Side-chain replacements in a minibinder against a Tat signal sequence protein

The starting design is a 75-residue minibinder that lays a four-stranded sheet against its target, a Natrialbaceae protein annotated as a Tat (twin-arginine translocation) pathway signal sequence. All structures and binding effects described here are computed, not measured.

Target sequence, possibly one domain of the protein: MVSRRNLLTSIATLTSATLAGCSTFLEEESDRHYANMYNGAEKPHDFVVTVTNKAGETIFDHEYELGARSADENRIIDGTPREVTVTIDDTNPVQFPWAPRDGVGTYPEDGCSEGTSASLVIYYQMATEEEITPIYGCATVRDQ

Starting binder: MSEKLRRVVERVIEESRKRYEEFRDADVVVDEFAVPGRARVFVIFSKKDDPKRKLIVPIEDEGEEEPRIEVDLLG

Here is the predicted structure of the unmutated complex.
């Protein structure tokens, strides 16, 4: 039955999905987050950064081509991050949880203030260390 | 590094040592990055007796007379 009454039935289903979607949408809008990639090395590197939510869905996937001592800031992660994966120049990936409260950085114990949201700096070779250092803070929320 | 930004970095180091007693005598590294349209610096303090314990202070130059300073929590 593919009449306009079936569309009303779809509207009822849509209403249920819309309520869940509205909750998800509001959570995503209030949960907007930021990624920043910092190449602390003295030579160029490629970084592939993937962020997944608790359902295992990819909510961020970006390839950074960065010169020596260069960075790319303020890329939007839309959704609630759970896990971050970084691949450096096709090496084996490095994986770490999205953990602003338990991580390094400026993220406050009681969360970012209104109008700001969690931001992640992924710092390659901080202070000549050869590892990825995740650093959390707060960034001003933008429409884009 | 510009002279303005260097003065900000020196102030950050001085203020951070006062505010965070455990980093008063820490080793300091200043990392400067090329970011489109601005300068970005991290001031990294490492405790001498536990170098994995760090204070990280990002400094943003927003084009105002005085760069905005964010003072950070310990890792």
């Amino acid at each position: 039955m593919v009449s306009r009454r079936n569309l009303l039935t779809s509207i009822a289903t849509l209403t249920s999905a819309t309520l869940a979607g509205c909750s998800t949408f509001l959570e995503e809008e209030s949960d907007r987050h930021y990624a920043n990639m910092y190449n602390g090395a003295e030579k160029p590197h490629d970084f592939v950064v993937t962020v997944t939510n608790k359902a295992g869905e990819t909510i961020f996937d970006h390839e950074y081509e960065l010169g020596a001592r260069s960075a790319d800031e303020n890329r939007i992660i839309d959704g609630t991050p759970r896990e971050v994966t970084v691949t450096i120049d096709d090496t084996n990936p490095v994986q770490f949880p999205w953990a602003p409260r338990d991580g390094v950085g400026t993220y406050p114990e009681d969360g970012c203030s209104e109008g700001t949201s969690a931001s992640l700096v992924i710092y390659y070779q901080m202070a000549t260390e050869e590892e990825i250092t995740p650093i959390y803070g707060c960034a001003t929320v933008r429409d884009q | 590094m510009s002279e303005k930004l260097r003065r900000v970095v020196e102030r950050v180091i001085e203020e951070s040592r006062k505010r965070y007693e455990e980093f008063r005598d820490a080793d300091v590294v200043v990392d400067e990055f090329a970011v489109p349209g601005r300068a970005r610096v991290f001031v990294i303090f490492s405790k001498k007796d536990d170098p994995k314990r760090k204070l990280i202070v990002p400094i943003e130059d927003e084009g105002e007379e005085e760069p905005r300073i964010e003072v950070d929590l310990l890792g």

In the binder's first strand, Ala34 makes backbone hydrogen bonds with target Arg69 and Ala71, while Phe33 nestles among target residues including Tyr38, Arg69 and Tyr123. Binder Asp31 forms a salt bridge with that arginine and a hydrogen bond to Tyr123. Binder Arg38 and Arg40 pair with target Glu73, and the fourth strand reaches target Thr106.

The first mutant changes aspartate 31 to proline and phenylalanine 33 to aspartate. Its predicted affinity stands far below that of the parent sequence, meaning the best design so far. No reliable pose emerges. The replacements remove both a salt-bridging group and a well-surrounded ring, and proline can distort a strand, so either could be responsible.

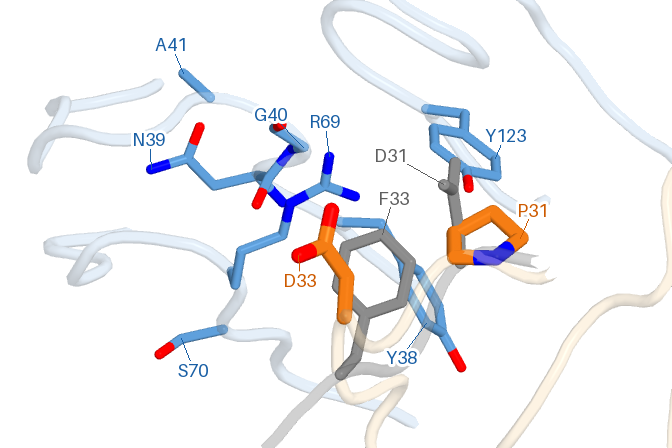
Aspartate 31 to proline and phenylalanine 33 to aspartate, overlaid on the parent pose, with old side chains gray, new ones orange, and target residues including Tyr38, Arg69 and Tyr123 blue. In every panel, a dashed line is a polar contact in that particular model; the description keeps to bonds found in a majority of the models.

Changing aspartate 31 to tyrosine is expected to weaken binding greatly. The binder can no longer be placed with confidence. A bulky neutral ring probably cannot reproduce the aspartate's polar links to target Arg69 and Tyr123.

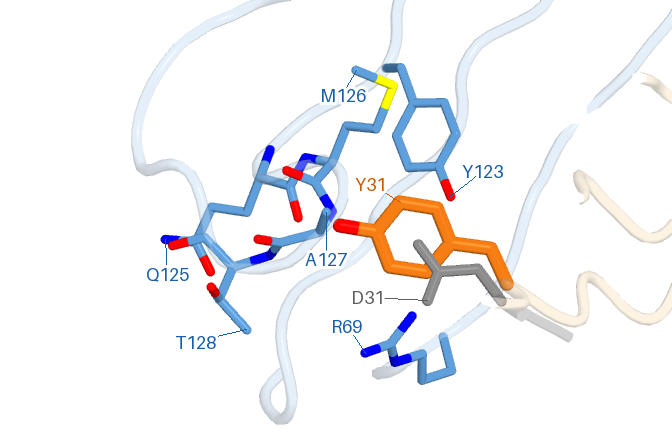
Aspartate 31 to tyrosine, overlaid on the parent pose near target Arg69 and Tyr123.

For this binder, aspartate 31 to leucine severely hinders predicted binding. Again the pose is uncertain. Leucine resembles aspartate in shape but lacks its charge and hydrogen bonding, which suggests that this site needs polarity.

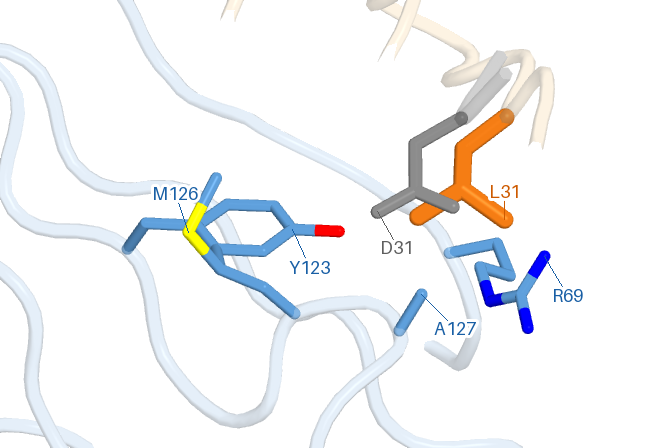
Aspartate 31 to leucine, beside target Arg69 and Tyr123.

With proline 58 to lysine and aspartate 72 to tyrosine, modelled recognition of the target is better. In the third strand, Lys58 grazes target Tyr38 and Val121, where proline had no lasting contact. In the fourth, Tyr72 gives up a hydrogen bond to target Thr106 but lies against Gly105, Thr106 and Ile135. Broader packing or a more regular strand may explain the gain. Both replacements enter the parent sequence.

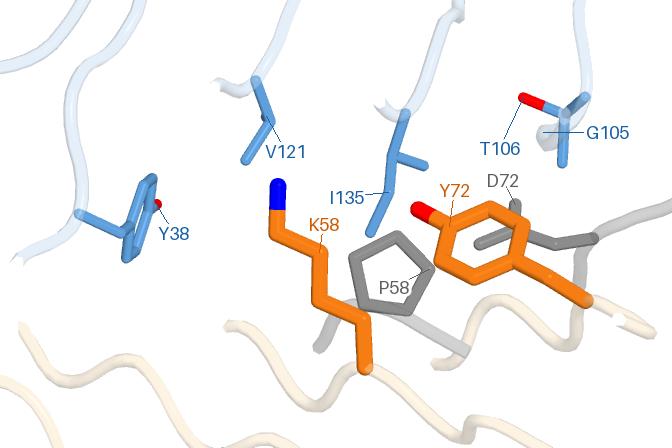
Proline 58 to lysine and aspartate 72 to tyrosine, with target Tyr38, Thr106 and Ile135.

Changing serine 46 to aspartate and isoleucine 56 to aspartate seems to hurt predicted binding badly. Position 46, in the second strand, has no stable target contact in either form. Asp56 still meets target Met126, but a carboxylate is probably a poor partner for that nonpolar side chain.

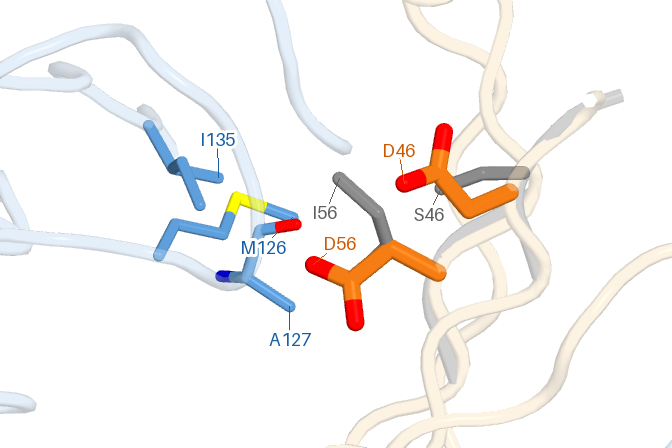
Serine 46 to aspartate and isoleucine 56 to aspartate, with target Met126 and the parent overlaid on the new pose.

After isoleucine 44 to arginine and lysine 54 to glutamate, computed affinity stands far below the parent's. Ile44 rested against target Tyr123, Met126 and Ala127, whereas arginine only brushes Ala127. Glu54 loses the lysine's salt bridge to target Glu129. Both losses may contribute.

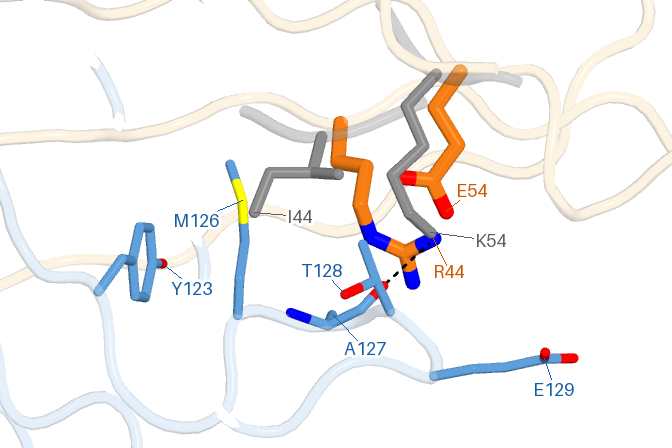
Isoleucine 44 to arginine and lysine 54 to glutamate, with target Tyr123, Met126, Ala127 and Glu129.

Changing aspartate 31 to glutamate is expected to improve binding. The salt bridge to target Arg69 and hydrogen bond to Tyr123 persist, and this model adds a hydrogen bond to the backbone of target Ala127. The extra methylene apparently gives the same chemistry better reach. Glu31 is carried forward.

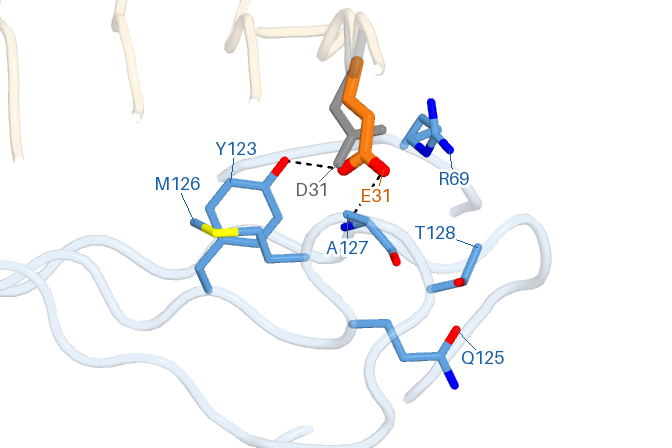
Aspartate 31 to glutamate, among target Arg69, Tyr123 and Ala127.

For this binder, lysine 54 to arginine with glutamate 62 to aspartate helps predicted binding. Position 54 trades its salt bridge with target Glu129 for a hydrogen bond to Gln125, and binder Arg38 regains its pairing with target Glu73. Loop residue 62 has no persistent target contact before or after, although its contribution cannot be excluded. Both replacements are kept.

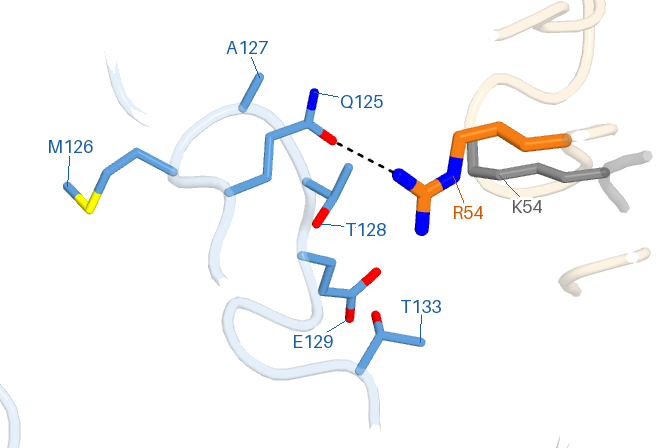
Lysine 54 to arginine, near target Gln125 and Glu129.

With phenylalanine 33 to histidine and lysine 58 to arginine, modelled recognition is much poorer. His33 gains a hydrogen bond to target Tyr123 but lets go of Asn39, Gly40, Ser70 and Ala71. Arg58 pairs with target Glu73, abandoning the hydrogen bond that Lys58 now makes to target Tyr38. The new polar contacts apparently cannot repay these losses.

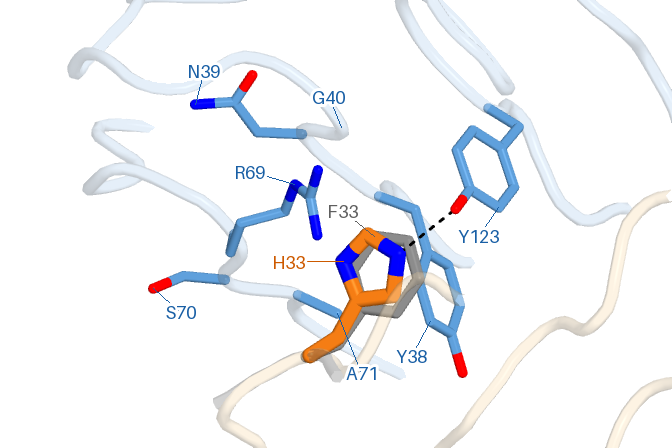
Phenylalanine 33 to histidine, among target Tyr38, Arg69 and Tyr123.

Changing alanine 34 to glutamate seems to matter little for predicted binding. Both residues touch target Ser70 and make the same hydrogen bonds with Arg69 and Ala71. Those bonds use the backbone, which probably explains the tolerance. The parent sequence keeps alanine.

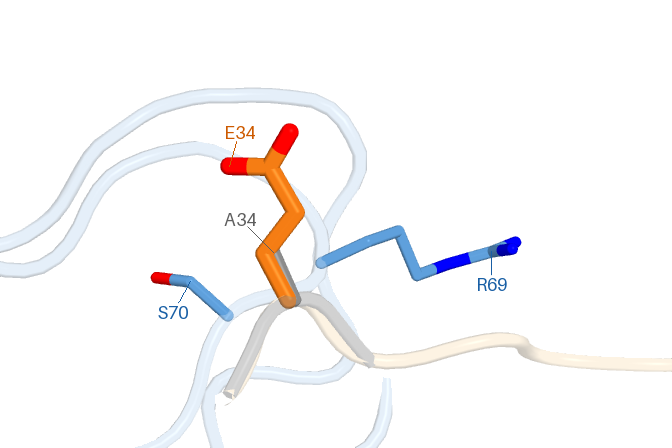
Alanine 34 to glutamate, beside target Arg69 and Ser70.

Computed affinity after lysine 58 to phenylalanine stands below that of the parent sequence. The ring still leans on target Tyr38 but cannot supply lysine's hydrogen bond, suggesting that packing alone is worth less here.

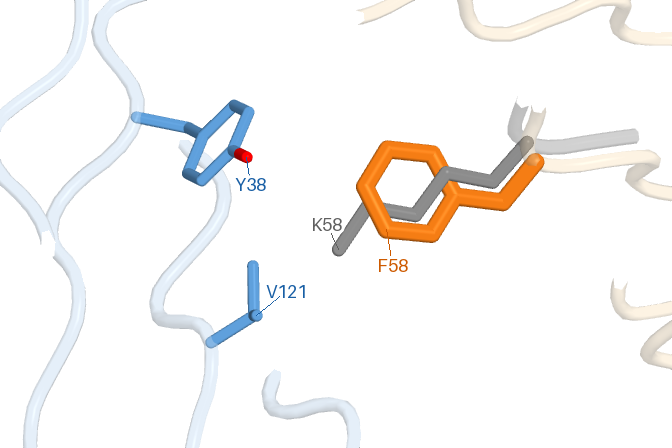
Lysine 58 to phenylalanine, with target Tyr38 and Val121.

Changing lysine 58 to methionine and tyrosine 72 to phenylalanine is expected to weaken binding. Met58 leaves target Tyr38 and only skims Thr106 and Ile135. Phe72 retains contact with target Gly105 and Ile135 and adds Val104 and Thr106, so the contacts point toward position 58 without isolating it.

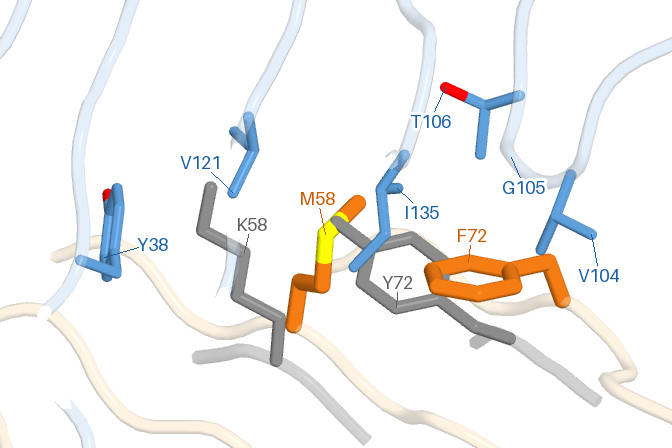
Lysine 58 to methionine and tyrosine 72 to phenylalanine, with target Tyr38, Gly105 and Ile135.

For this binder, arginine 38 to tyrosine with tyrosine 72 to methionine strongly hinders predicted binding. No trustworthy pose remains. The mutant lacks both the loop charge that paired with target Glu73 and the ring that covered target Gly105 and Ile135, perhaps loosening two parts of the interface at once.

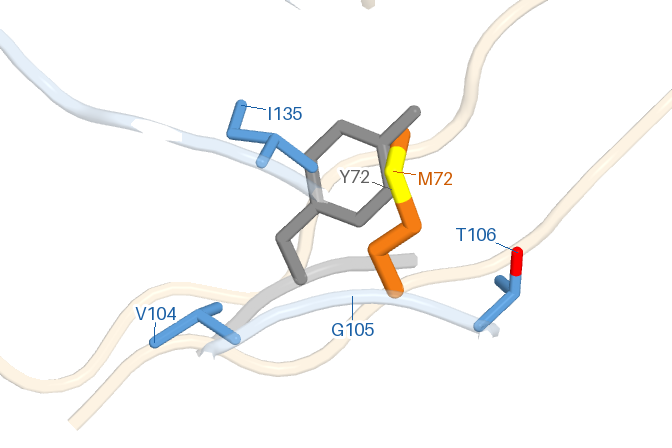
Tyrosine 72 to methionine, near target Gly105 and Ile135.

With phenylalanine 42 to tyrosine and lysine 58 to proline, modelled recognition is poorer. Either ring at position 42, in the second strand, sits against target Tyr38 and Tyr123. Proline loses lysine's hold on target Tyr38, a plausible cost, though the new hydroxyl may also matter.

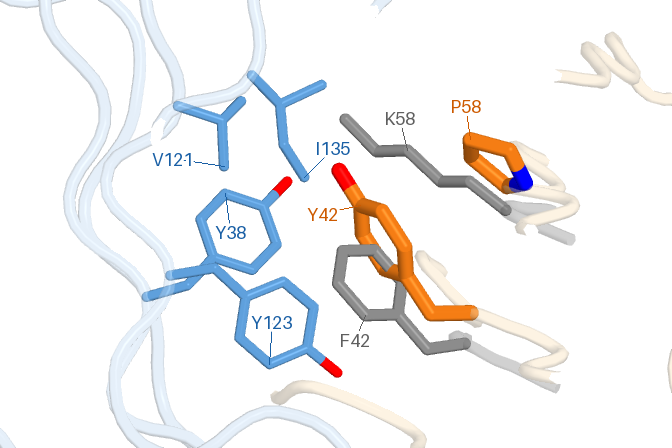
Phenylalanine 42 to tyrosine and lysine 58 to proline, with target Tyr38 and Tyr123.

Changing glutamate 32 to aspartate and lysine 58 to methionine seems to hurt predicted binding greatly. Either acid at position 32 makes only glancing contact with target Arg69. Met58 loses target Tyr38, while binder Phe33 and Val35 slip from target Ala71. The contacts do not clearly explain why this loss exceeds that of the earlier Met58 mutant.

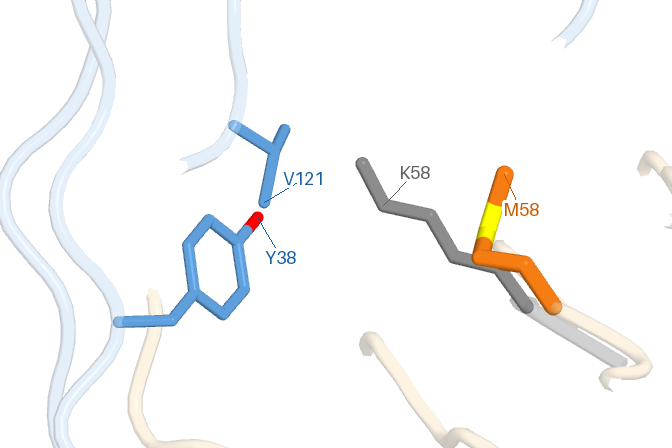
Lysine 58 to methionine, with target Tyr38 and Val121.

After glutamate 31 to arginine and tyrosine 72 to phenylalanine, predicted affinity stands about level with the parent's. Arg31 forfeits the salt bridge to target Arg69 and the hydrogen bond to Tyr123, and brings two positive charges together. Phe72 adds contact with target Val104, and the pose shifts. These contacts leave the tolerance unexplained, but an acid at position 31 is evidently not always required. Neither replacement is kept.

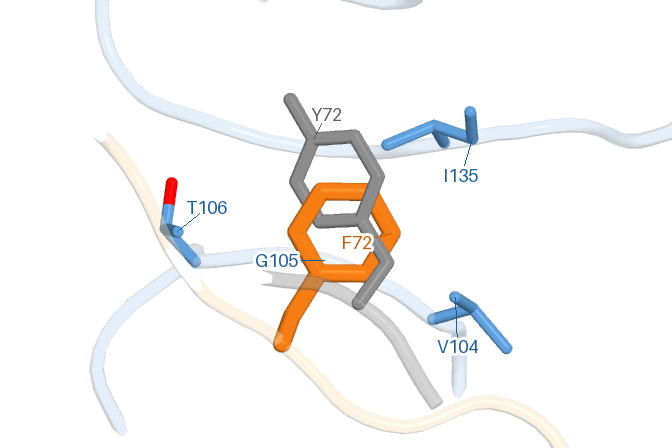
Tyrosine 72 to phenylalanine, near target Val104, Gly105 and Ile135.

Changing arginine 40 to tyrosine and isoleucine 56 to glycine is expected to weaken binding sharply. Tyr40 offers target Glu73 a hydrogen bond in place of a salt bridge, and Gly56 loses isoleucine's contact with target Tyr123. Glycine may also loosen the third strand.

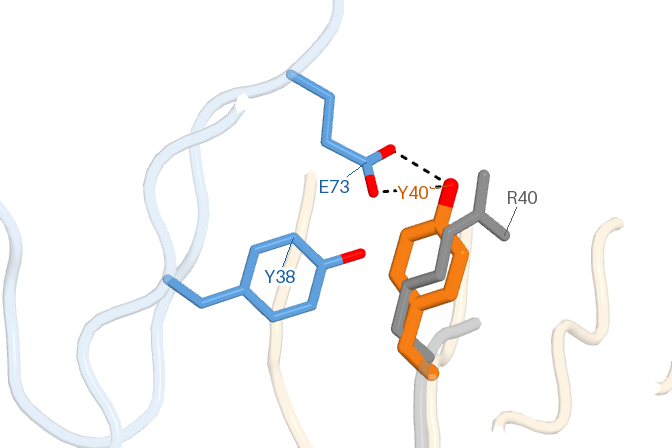
Arginine 40 to tyrosine, with target Tyr38 and Glu73.

The best design carries Glu31, Arg54, Lys58, Asp62 and Tyr72. Its interface is modelled with confidence, and it is predicted to bind far better than the starting design.

Final binder: MSEKLRRVVERVIEESRKRYEEFRDADVVVEEFAVPGRARVFVIFSKKDDPKRRLIVKIEDDGEEEPRIEVYLLG

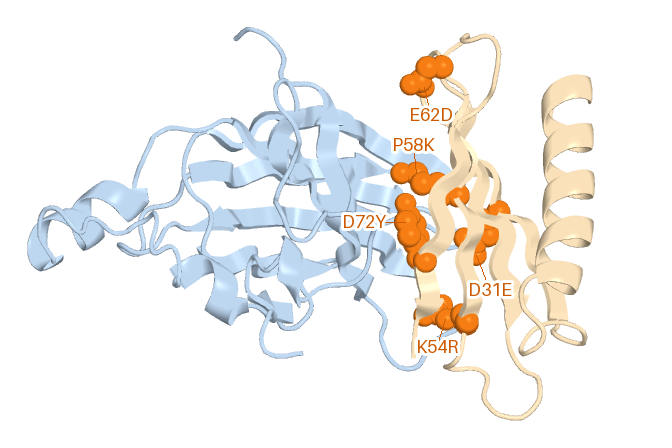
The final complex, with the target pale blue, the binder pale orange and side chains that differ from the start as orange spheres.

The predictions favor a nonpolar center, with binder Phe33, Phe42 and Ile56 covering the patch around target Tyr38 and Tyr123, beside backbone pairing at binder position 34. Around it they favor glutamate at 31 for target Arg69 and Tyr123, and lysine at 58 for target Tyr38. On the weaker evidence of paired replacements, they also favor arginines at 38 and 40 for target Glu73, arginine at 54 for target Gln125, and an aromatic ring at 72 over target Gly105 and Ile135.

The predictions argue against leucine or tyrosine at binder position 31 and against giving up the hydrogen bond from Lys58. Smaller polar residues at 33, charge at 44 or 56, glycine at 56 and proline in the contacting strands also look best avoided, although each appears only alongside another replacement.